The target was a PapB/FocB family transcriptional regulator of fimbrial expression from Escherichia coli. The binding site lay mainly on helices and a short connecting loop, where exposed aromatic and aliphatic side chains sat among acidic ones.

Target sequence: MKLDEYIIDDRQNYSFPITRKGKITAGALPEEHFWLLIDISPIYSEKLIKAMQEHLVYGIPRKEVCEKHRVSNSYLSTGLNKLYHVNRTILKIISFYHEAKENS

The binder was an antibody Fv, starting from these VH and VL sequences: VH: QITLKESGPTLVKPTQTLTLTCSFSGFSNSFRFLTAGWIRQPPGKALEWLALIRLFGTEGHTTSLKTRLTISKDTSKNQVVLTMTNMDPVDTATYYCAYYNQLSEDQGPTVIIWGQGTTVTVSS VL: ELVLTQPPSVSAAPGQKVTISCSGSSSNIGSYGVSWYQQLPGTAPKLLIYDNNKRPSGIPDRFSGSKSGTSATLGITGLQTGDEADYYCGTHDSSTGETVFGGGTELTVL

Predicted structure:
Amino acid sequence: MKLDEYIIDDRQNYSFPITRKGKITAGALPEEHFWLLIDISPIYSEKLIKAMQEHLVYGIPRKEVCEKHRVSNSYLSTGLNKLYHVNRTILKIISFYHEAKENS
Amino acid sequence: QITLKESGPTLVKPTQTLTLTCSFSGFSNSFRFLTAGWIRQPPGKALEWLALIRLFGTEGHTTSLKTRLTISKDTSKNQVVLTMTNMDPVDTATYYCAYYNQLSEDQGPTVIIWGQGTTVTVSS
Amino acid sequence: ELVLTQPPSVSAAPGQKVTISCSGSSSNIGSYGVSWYQQLPGTAPKLLIYDNNKRPSGIPDRFSGSKSGTSATLGITGLQTGDEADYYCGTHDSSTGETVFGGGTELTVL
């Protein structure tokens, strides 16, 4: 995945598949992006990771992924919130690199 | 059913670098989903956690050996590799490959399956 | 010093019961589920109990686990000579981000 597609000139809109609160729209997350977020997250449950993939990458409704993978709705919400936090942190880190790049 | 098999040298001289390989098979998801690690056990002594590696290669290492350990993942061969530099006789142990998962919400990452282990002797 | 403390050995007669304790802290046993592993002589460890008290498929119900505060306990009833092994507790530790194990307990069936 190319980070350049998500880091645009600060005079333009950021093109990132998230809301302003750092949440990720169901079905909007590229698969490779999903895997990178999971890799640096505290989430280790294979069944939760699979449920989150199907929801965030493929857009399958929460009720269906919870039933299919036997994860509770609250457990899915916990995993999603952890991933949203990781994503927001990455966005903040990227701004430091963008600022340094402009000064060179 | 996931199975793990360790391979590598059984005898290493002091100061040499140890390279151990763990081959995975029988997994139902992609190998990319698997979190793996290494644990050692000196003769007659307790288990000592060494390292783990995540889906895309984020690593954790025991603090005491962090500068000596590298763990990597080769998805083309379904293998996990441990490298440990500057071997010493105190590093003589059985080295186990491990498969990690989190089976319930309140459990951290947990070793679910152990390999059979490979015994490494460090001697002049 | 070990992060998790276990008695070095326990013994009991065939048919009897035994318990093995594992003592930790709020950053490990107090926060995360505890696993127990059986290591038969000359073999690799095997998962016996996870998440304090759950048994994987194939583990007989005479093996049990519990947790209270920062201490965990493995219980074995109906002891058999085939139960002679080393038993380890293990869990995650949030202060280090590491997997931690107890020192092991040698079970002798007399």
């Amino acid at each position: 995945m190319k980070l350049d597609e998500y880091i645009i000139d600060d005079r333009q809109n950021y093109s990132f598949p998230i809301t302003r609160k750092g949440k990720i729209t169901a079905g909007a997350l590229p698969e490779e992006h999903f895997w990178l977020l999971i890799d640096i997250s505290p989430i280790y449950s294979e069944k939760l990771i699979k449920a989150m993939q199907e929801h965030l990458v493929y857009g399958i409704p929460r009720k269906e992924v919870c039933e299919k993978h036997r994860v509770s709705n609250s457990y899915l919400s916990t995993g999603l919130n952890k991933l949203y936090h990781v994503n927001r942190t990455i966005l903040k880190i990227i701004s430091f690199y963008h600022e340094a790049k402009e000064n060179s | 059913q996931i199975t793990l098999k360790e391979s590598g040298p059984t005898l290493v001289k002091p100061t040499q670098t140890l390279t151990l390989t763990c081959s995975f098979s029988g997994f139902s998801n992609s190998f990319r989903f698997l979190t793996a690690g290494w644990i050692r056990q000196p003769p007659g002594k307790a288990l000592e956690w060494l390292a783990l590696i995540r889906l895309f290669g984020t690593e954790g290492h025991t603090t005491s050996l962090k500068t000596r350990l590298t763990i990597s993942k080769d998805t083309s061969k379904n293998q996990v590799v441990l490298t440990m530099t500057n071997m010493d006789p105190v590093d003589t142990a059985t080295y186990y490959c491990a498969y990690y998962n989190q089976l319930s919400e309140d459990q951290g990452p947990t070793v679910i399956i152990w390999g059979q282990g490979t015994t490494v002797t460090v001697s002049s | 010093e070990l992060v998790l403390t276990q008695p070095p050995s326990v013994s009991a007669a065939p048919g009897q019961k035994v318990t093995i304790s594992c003592s930790g802290s709020s950053s490990n046993i107090g926060s995360y589920g505890v696993s127990w592993y059986q290591q038969l002589p000359g073999t690799a460890p095997k998962l016996l109990i996870y998440d304090n008290n759950k048994r994987p498929s194939g583990i007989p119900d005479r093996f049990s686990g519990s947790k209270s505060g920062t201490s965990a306990t493995l219980g074995i009833t109906g002891l058999q000579t085939g139960d002679e092994a080393d038993y380890y507790c293990g869990t995650h530790d949030s202060s280090t981000g590491e997997t931690v194990f107890g020192g092991g307990t040698e079970l002798t069936v007399l």

Numbering is sequential along each chain; binder residues are marked VH, and unmarked residues belong to the target. Every structure and binding outcome here was predicted by computation, and none was measured.

In the starting model, CDR-H1 laid VH Phe33 against Trp35, Ile49 and Lys50, CDR-H2 gathered around Asp39, and CDR-H3 covered Tyr44 through Glu46.

## Mutant 1: VH Tyr99→Arg

The predicted binding outlook for VH Tyr99→Arg was neutral. This CDR-H3 tyrosine had packed against Glu46 and hydrogen-bonded to it, whereas arginine formed a salt bridge. The charge pairing presumably repaid about what was lost with the ring, and the starting design remained the running best.

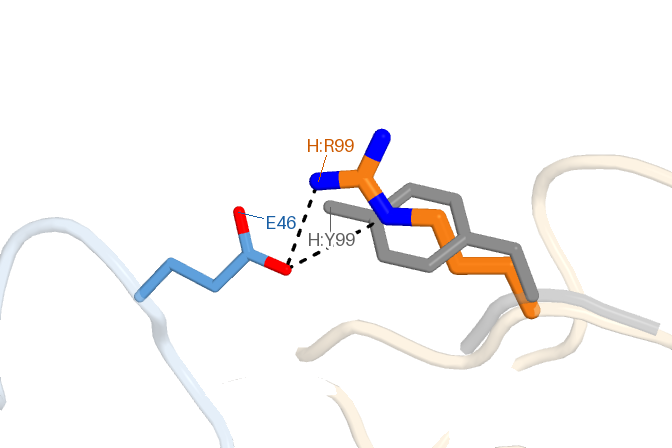
VH Tyr99→Arg beside Glu46, with the old side chain gray, the new one orange and the target blue. Each close-up shows one of several predicted models, with close polar atoms joined by dashes; only those that persist from model to model count as bonds in the text.

## Mutant 2: VH Arg54→Ile

With VH Arg54→Ile, modelled affinity seemed lower than that of the running best. From CDR-H2, the arginine had hydrogen-bonded to the backbone of Ile38, Ser41 and Ile43 while lying against Asp39 and Tyr44. The mutant could not be placed reliably, probably because isoleucine has neither the reach nor the donors that let a guanidinium group gather backbone carbonyls.

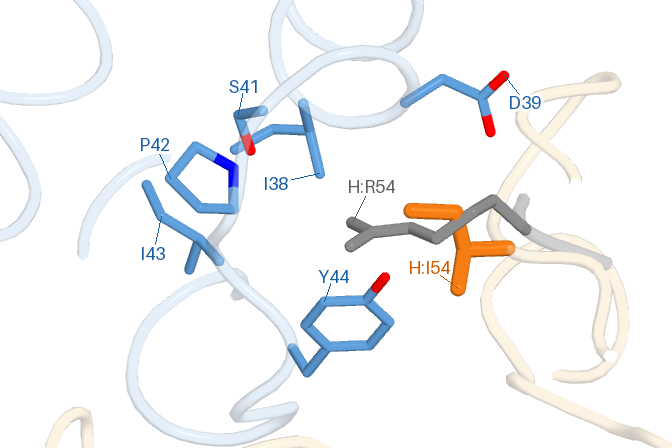
VH Arg54→Ile laid onto the earlier design's pose, with Ile38, Asp39, Ser41, Ile43 and Tyr44.

## Mutant 3: VH Gln102→Glu and VH Pro109→Thr

Pairing VH Gln102→Glu with VH Pro109→Thr was predicted to make a worse binder. Both original CDR-H3 residues had rested on Tyr44, and the glutamine had hydrogen-bonded with its backbone and with Ser45. No dependable pose emerged. Glutamate would remove an amide donor and bring negative charge near Glu46, while threonine might loosen the loop, but their effects could not be separated.

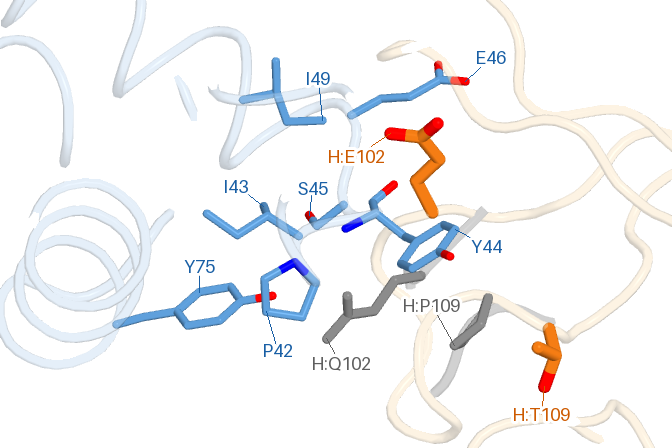
VH Gln102→Glu and VH Pro109→Thr laid onto the earlier design's pose, with Tyr44, Ser45 and Glu46.

## Mutant 4: VH Arg54→Thr

The computed effect of VH Arg54→Thr on binding was unfavorable. The mutant's placement was uncertain, as it had been with isoleucine. Threonine can donate a hydrogen bond, but it was probably too short to reach the target backbone that arginine had engaged.

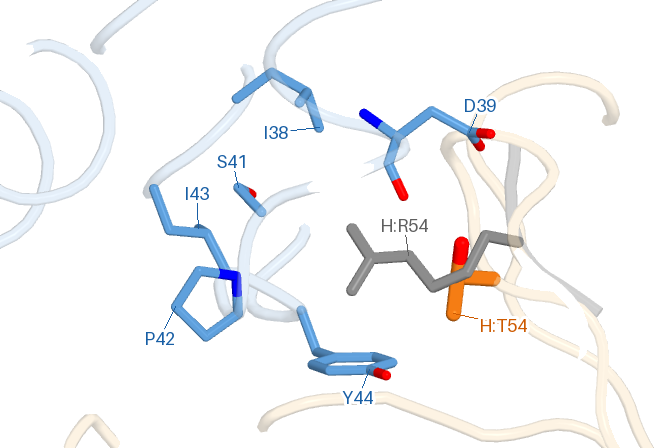
VH Arg54→Thr laid onto the earlier design's pose, with Ile38, Asp39, Ser41, Ile43 and Tyr44.

## Mutant 5: VH Thr35→Arg and VH Tyr99→Phe

VH Thr35→Arg with VH Tyr99→Phe loosened the predicted hold on the target. The CDR-H1 threonine had packed against Tyr44, and the tyrosine had hydrogen-bonded to Glu46. Arginine may have crowded the first site, and phenylalanine lacked the hydroxyl for the second. With no trustworthy pose and both edits made together, neither could be singled out.

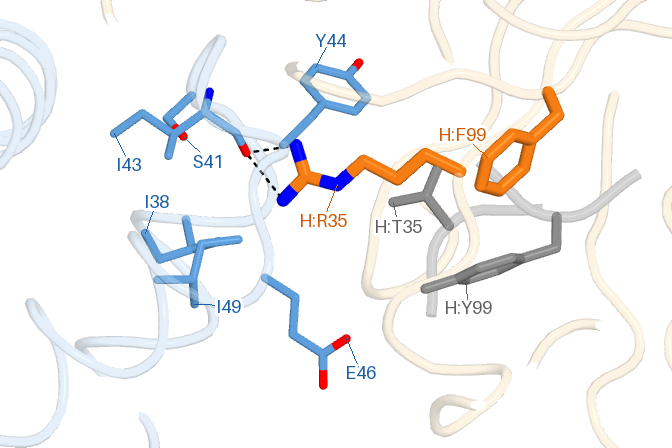
VH Thr35→Arg and VH Tyr99→Phe, with Ile43, Tyr44, Glu46 and Ile49.

## Mutant 6: VH Gly60→Ile

For VH Gly60→Ile, the predicted binding outlook was strongly positive. This CDR-H2 glycine had made no consistent target contact, and isoleucine only grazed Tyr44. Elsewhere, VH Leu55 gained packing against Ile49, and VH Gln102 lost its backbone hydrogen bond to Ser45. These small shifts hardly explained so large a gain, though replacing a flexible glycine with a β-branched residue may have steadied CDR-H2. This mutant became the running best.

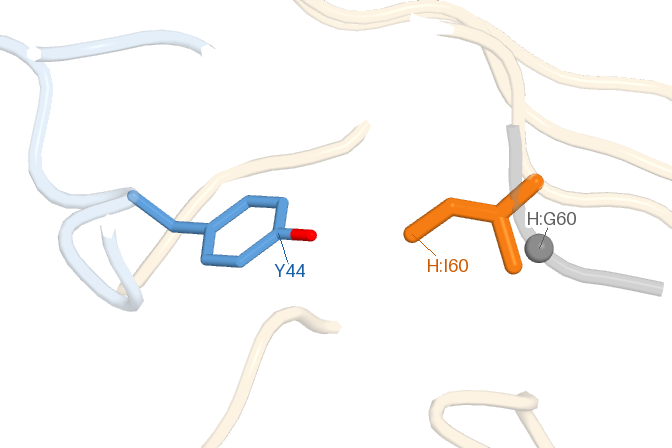
VH Gly60→Ile beside Tyr44.

## Mutant 7: VH Phe56→Asp and VH Tyr99→His

With VH Phe56→Asp and VH Tyr99→His, computed affinity appeared far lower than that of the running best. The CDR-H2 phenylalanine had lain across Glu32, Trp35, Leu36 and Asp39, and the mutant found no convincing pose. Aspartate would plausibly be repelled by that acidic surface, and the shorter histidine might miss Glu46; either or both could have been responsible.

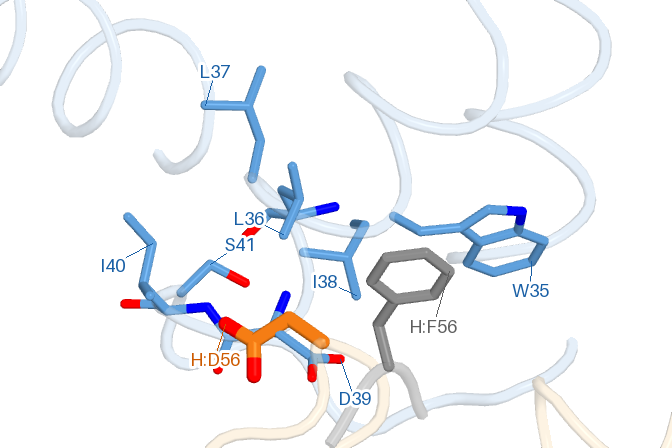
VH Phe56→Asp laid onto the earlier design's pose, with Trp35, Leu36 and Asp39.

## Mutant 8: VH Pro109→Met

VH Pro109→Met was modelled as a much worse binder. Proline had sat against Tyr44, whereas the methionine mutant could not be positioned with confidence. Since methionine is also nonpolar, proline's compact ring and its restraint on the CDR-H3 backbone were probably what mattered.

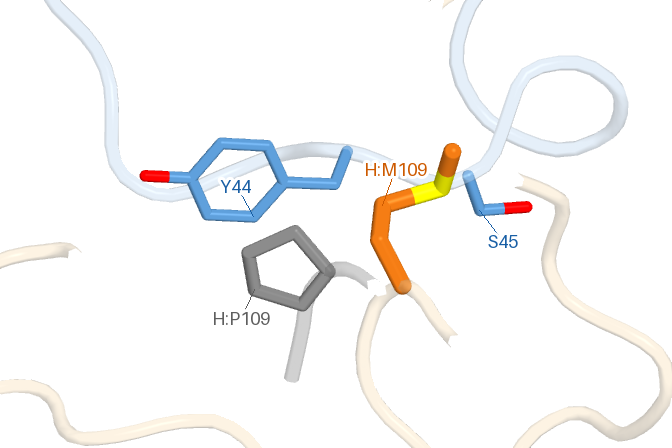
VH Pro109→Met, with Tyr44 and Ser45.

## Mutant 9: VH Thr35→Val

The predicted effect of VH Thr35→Val on binding was sharply unfavorable. Threonine had packed against Tyr44, and valine, despite its nearly identical shape, left the pose unresolved. The contacts did not explain this, although the hydroxyl may have supported the antibody's own local structure.

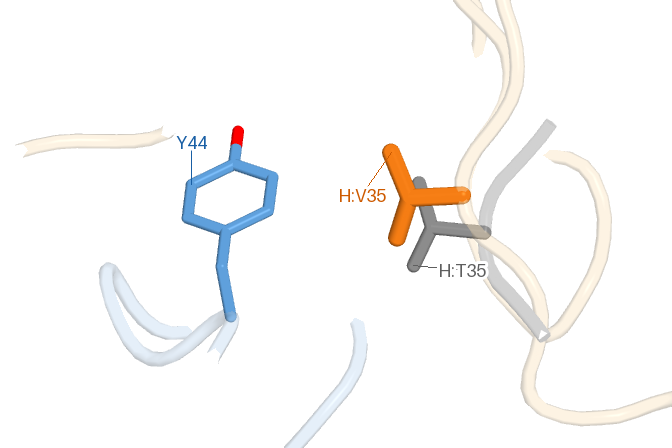
VH Thr35→Val beside Tyr44.

## Mutant 10: VH Phe56→Ala and VH Tyr100→His

Together, VH Phe56→Ala and VH Tyr100→His tightened the modelled hold. Alanine gave up contact with Glu32 but kept the packing against Trp35, Leu36 and Asp39 and the backbone hydrogen bond to Asp39. VH Arg32 gained a salt bridge with Glu32, perhaps using space the ring had vacated. In CDR-H3, histidine merely brushed Glu46, as tyrosine had. Neither edit was tested alone, and both joined VH Ile60 in the running best.

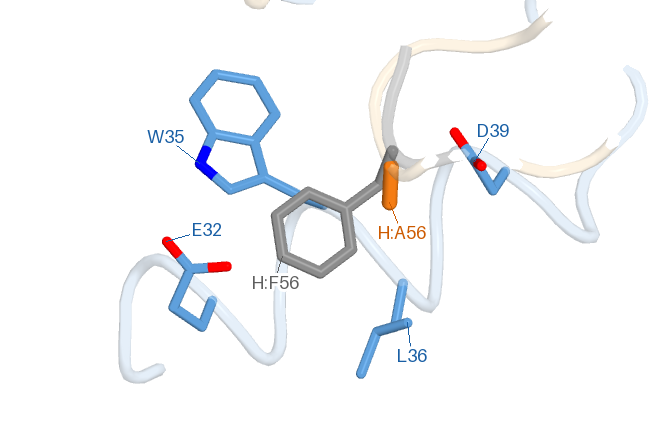
VH Phe56→Ala, with Glu32, Trp35, Leu36 and Asp39.

## Mutant 11: VH Arg32→Lys and VH Thr58→Arg

The computed binding outlook for VH Arg32→Lys with VH Thr58→Arg was neutral. In CDR-H1, lysine stayed against Trp35 but lost the Glu32 salt bridge. In CDR-H2, arginine kept the main-chain hydrogen bond to Asp39, bonded its side chain to that residue's backbone instead of its carboxylate, and added packing against Ile40. Gains and losses may have cancelled, or all been small. Neither edit was carried forward.

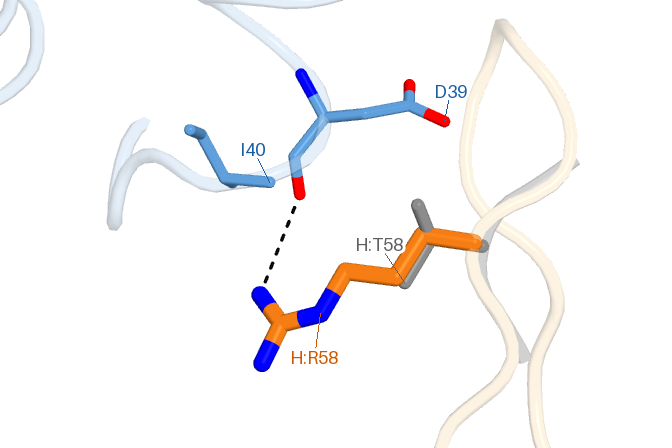
VH Thr58→Arg, with Asp39 and Ile40.

## Mutant 12: VH Arg54→Phe

Predicted affinity for the VH Arg54→Phe mutant fell far below that of the running best. Arginine by now hydrogen-bonded to the backbone of Asp39 as well as Ile38, Ser41 and Ile43. Phenylalanine offered bulk without donors and gave no reliable pose, suggesting again that this site needed length and hydrogen bonding together.

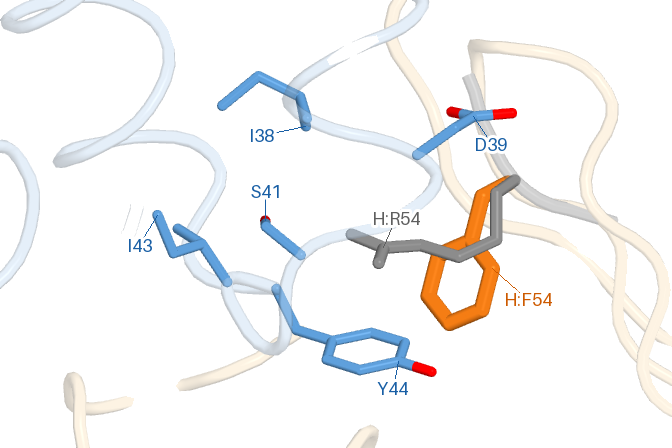
VH Arg54→Phe laid onto the earlier design's pose, with Ile38, Asp39, Ser41, Ile43 and Tyr44.

## Mutant 13: VH Thr35→Tyr

VH Thr35→Tyr was predicted to be a far poorer binder. In the running best, threonine only skimmed Glu46. Tyrosine hydrogen-bonded to the Ile43 backbone and packed against Tyr44 and Ile49, while VH Arg54 gained a hydrogen bond to Tyr44. These richer contacts did not account for the decline. Considering arginine and valine too, the position may have required a side chain both small and polar.

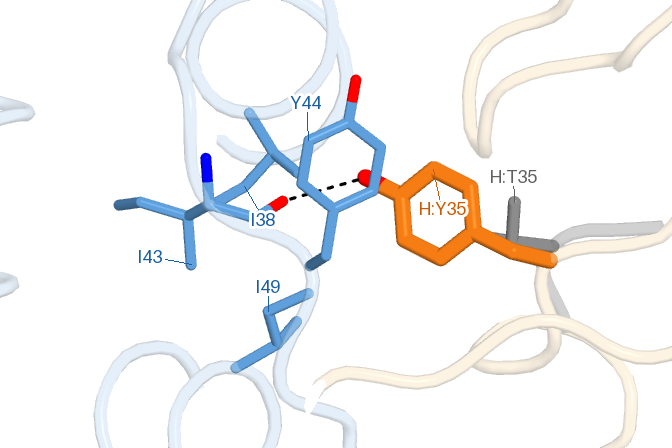
VH Thr35→Tyr, with Ile38, Ile43, Tyr44 and Ile49.

## Mutant 14: VH Asp106→Leu and VH Pro109→Thr

The modelled effect of VH Asp106→Leu with VH Pro109→Thr on binding was strongly unfavorable. The CDR-H3 aspartate had made no lasting target contact, the proline had leaned on Tyr44, and the mutant had no well-defined pose. Every mutant lacking this proline had fared worse, which made its loss the likelier cause without clearing the leucine.

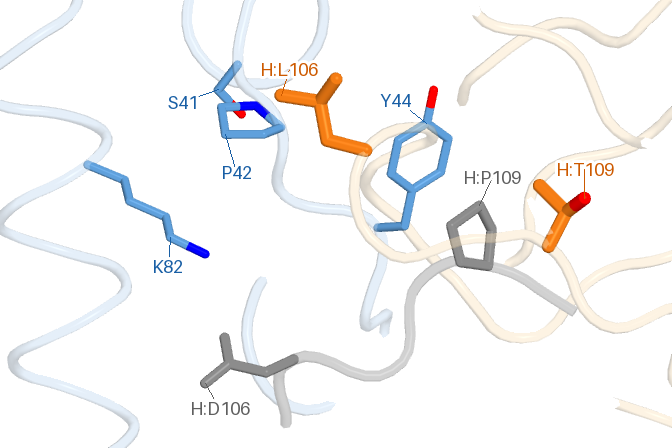
VH Asp106→Leu and VH Pro109→Thr laid onto the earlier design's pose, with Ser41, Pro42, Tyr44 and Lys82.

## Mutant 15: VH Leu55→His

VH Leu55→His made the predicted hold tighter. Histidine preserved this CDR-H2 position's packing against Trp35 and Ile49 and its backbone hydrogen bond to Asp39. It also reached Ile38, which leucine had contacted at the start but no longer did. The flat ring may have fitted better beside the tryptophan, and the edit entered the running best.

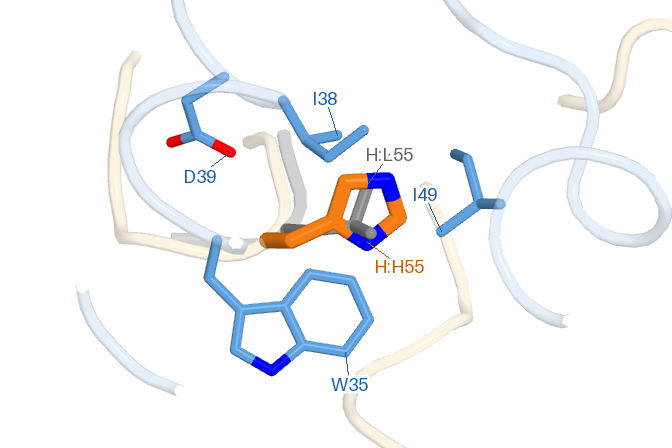
VH Leu55→His, with Trp35, Ile38, Asp39 and Ile49.

## Mutant 16: VH Arg32→Phe

For VH Arg32→Phe, the predicted binding outlook was about neutral. Phenylalanine kept the packing against Trp35 but could not form the Glu32 salt bridge. Meanwhile VH Asn29 gained contact with Lys50, and VH His55 lost Ile38. As in the lysine mutant, the salt bridge seemed replaceable. The edit was not kept.

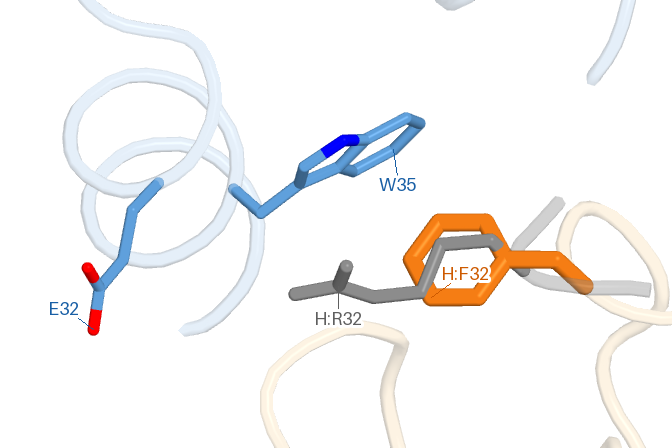
VH Arg32→Phe, with Glu32 and Trp35.

## What the predictions favored

The best design overall was mutant 15, carrying VH Gly60→Ile, VH Phe56→Ala, VH Tyr100→His and VH Leu55→His, with VL unchanged. It was predicted to bind far better than the start, and its interface was modelled with confidence.

Final sequences: VH: QITLKESGPTLVKPTQTLTLTCSFSGFSNSFRFLTAGWIRQPPGKALEWLALIRHAGTEIHTTSLKTRLTISKDTSKNQVVLTMTNMDPVDTATYYCAYHNQLSEDQGPTVIIWGQGTTVTVSS VL: ELVLTQPPSVSAAPGQKVTISCSGSSSNIGSYGVSWYQQLPGTAPKLLIYDNNKRPSGIPDRFSGSKSGTSATLGITGLQTGDEADYYCGTHDSSTGETVFGGGTELTVL

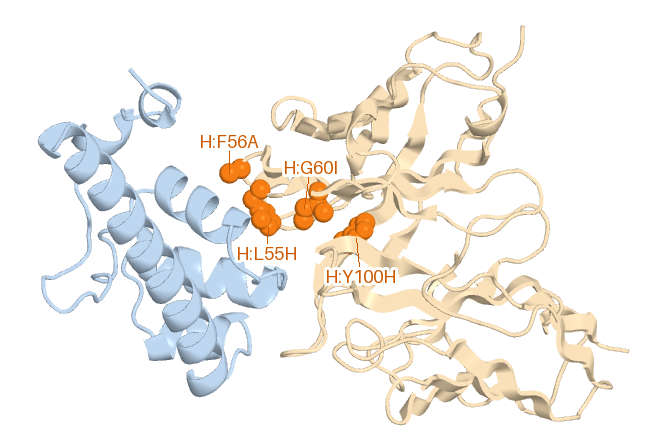
The whole final complex, with the target pale blue, the binder pale orange and side chains that differ from the start as orange spheres.

The predictions favored an interface carried by VH. At its center, VH Arg54 donated hydrogen bonds to the target backbone between Ile38 and Ile43, while the main chain from VH His55 to VH Thr58 cradled Asp39. The patch around Trp35 suited rings at VH Phe33 and VH His55, with a small alanine sufficing at VH 56, at least alongside VH His100. Tyr44 was met by the compact VH Pro109 and by VH Gln102, and Glu46 by hydrogen bonds from VH Asn101 and a polar partner at VH 99, either tyrosine or arginine. Despite having little target contact, isoleucine was strongly preferred to glycine at VH 60, and threonine to valine or tyrosine at VH 35. VH 32 was more forgiving, with every residue tried there packing against Trp35.

The models argued against replacing VH Arg54, VH Pro109 or VH Thr35, even where a larger side chain added contacts. More tentatively, since the evidence came from paired edits, they disfavored bringing new carboxylates toward the surface bearing Glu32, Asp39 and Glu46.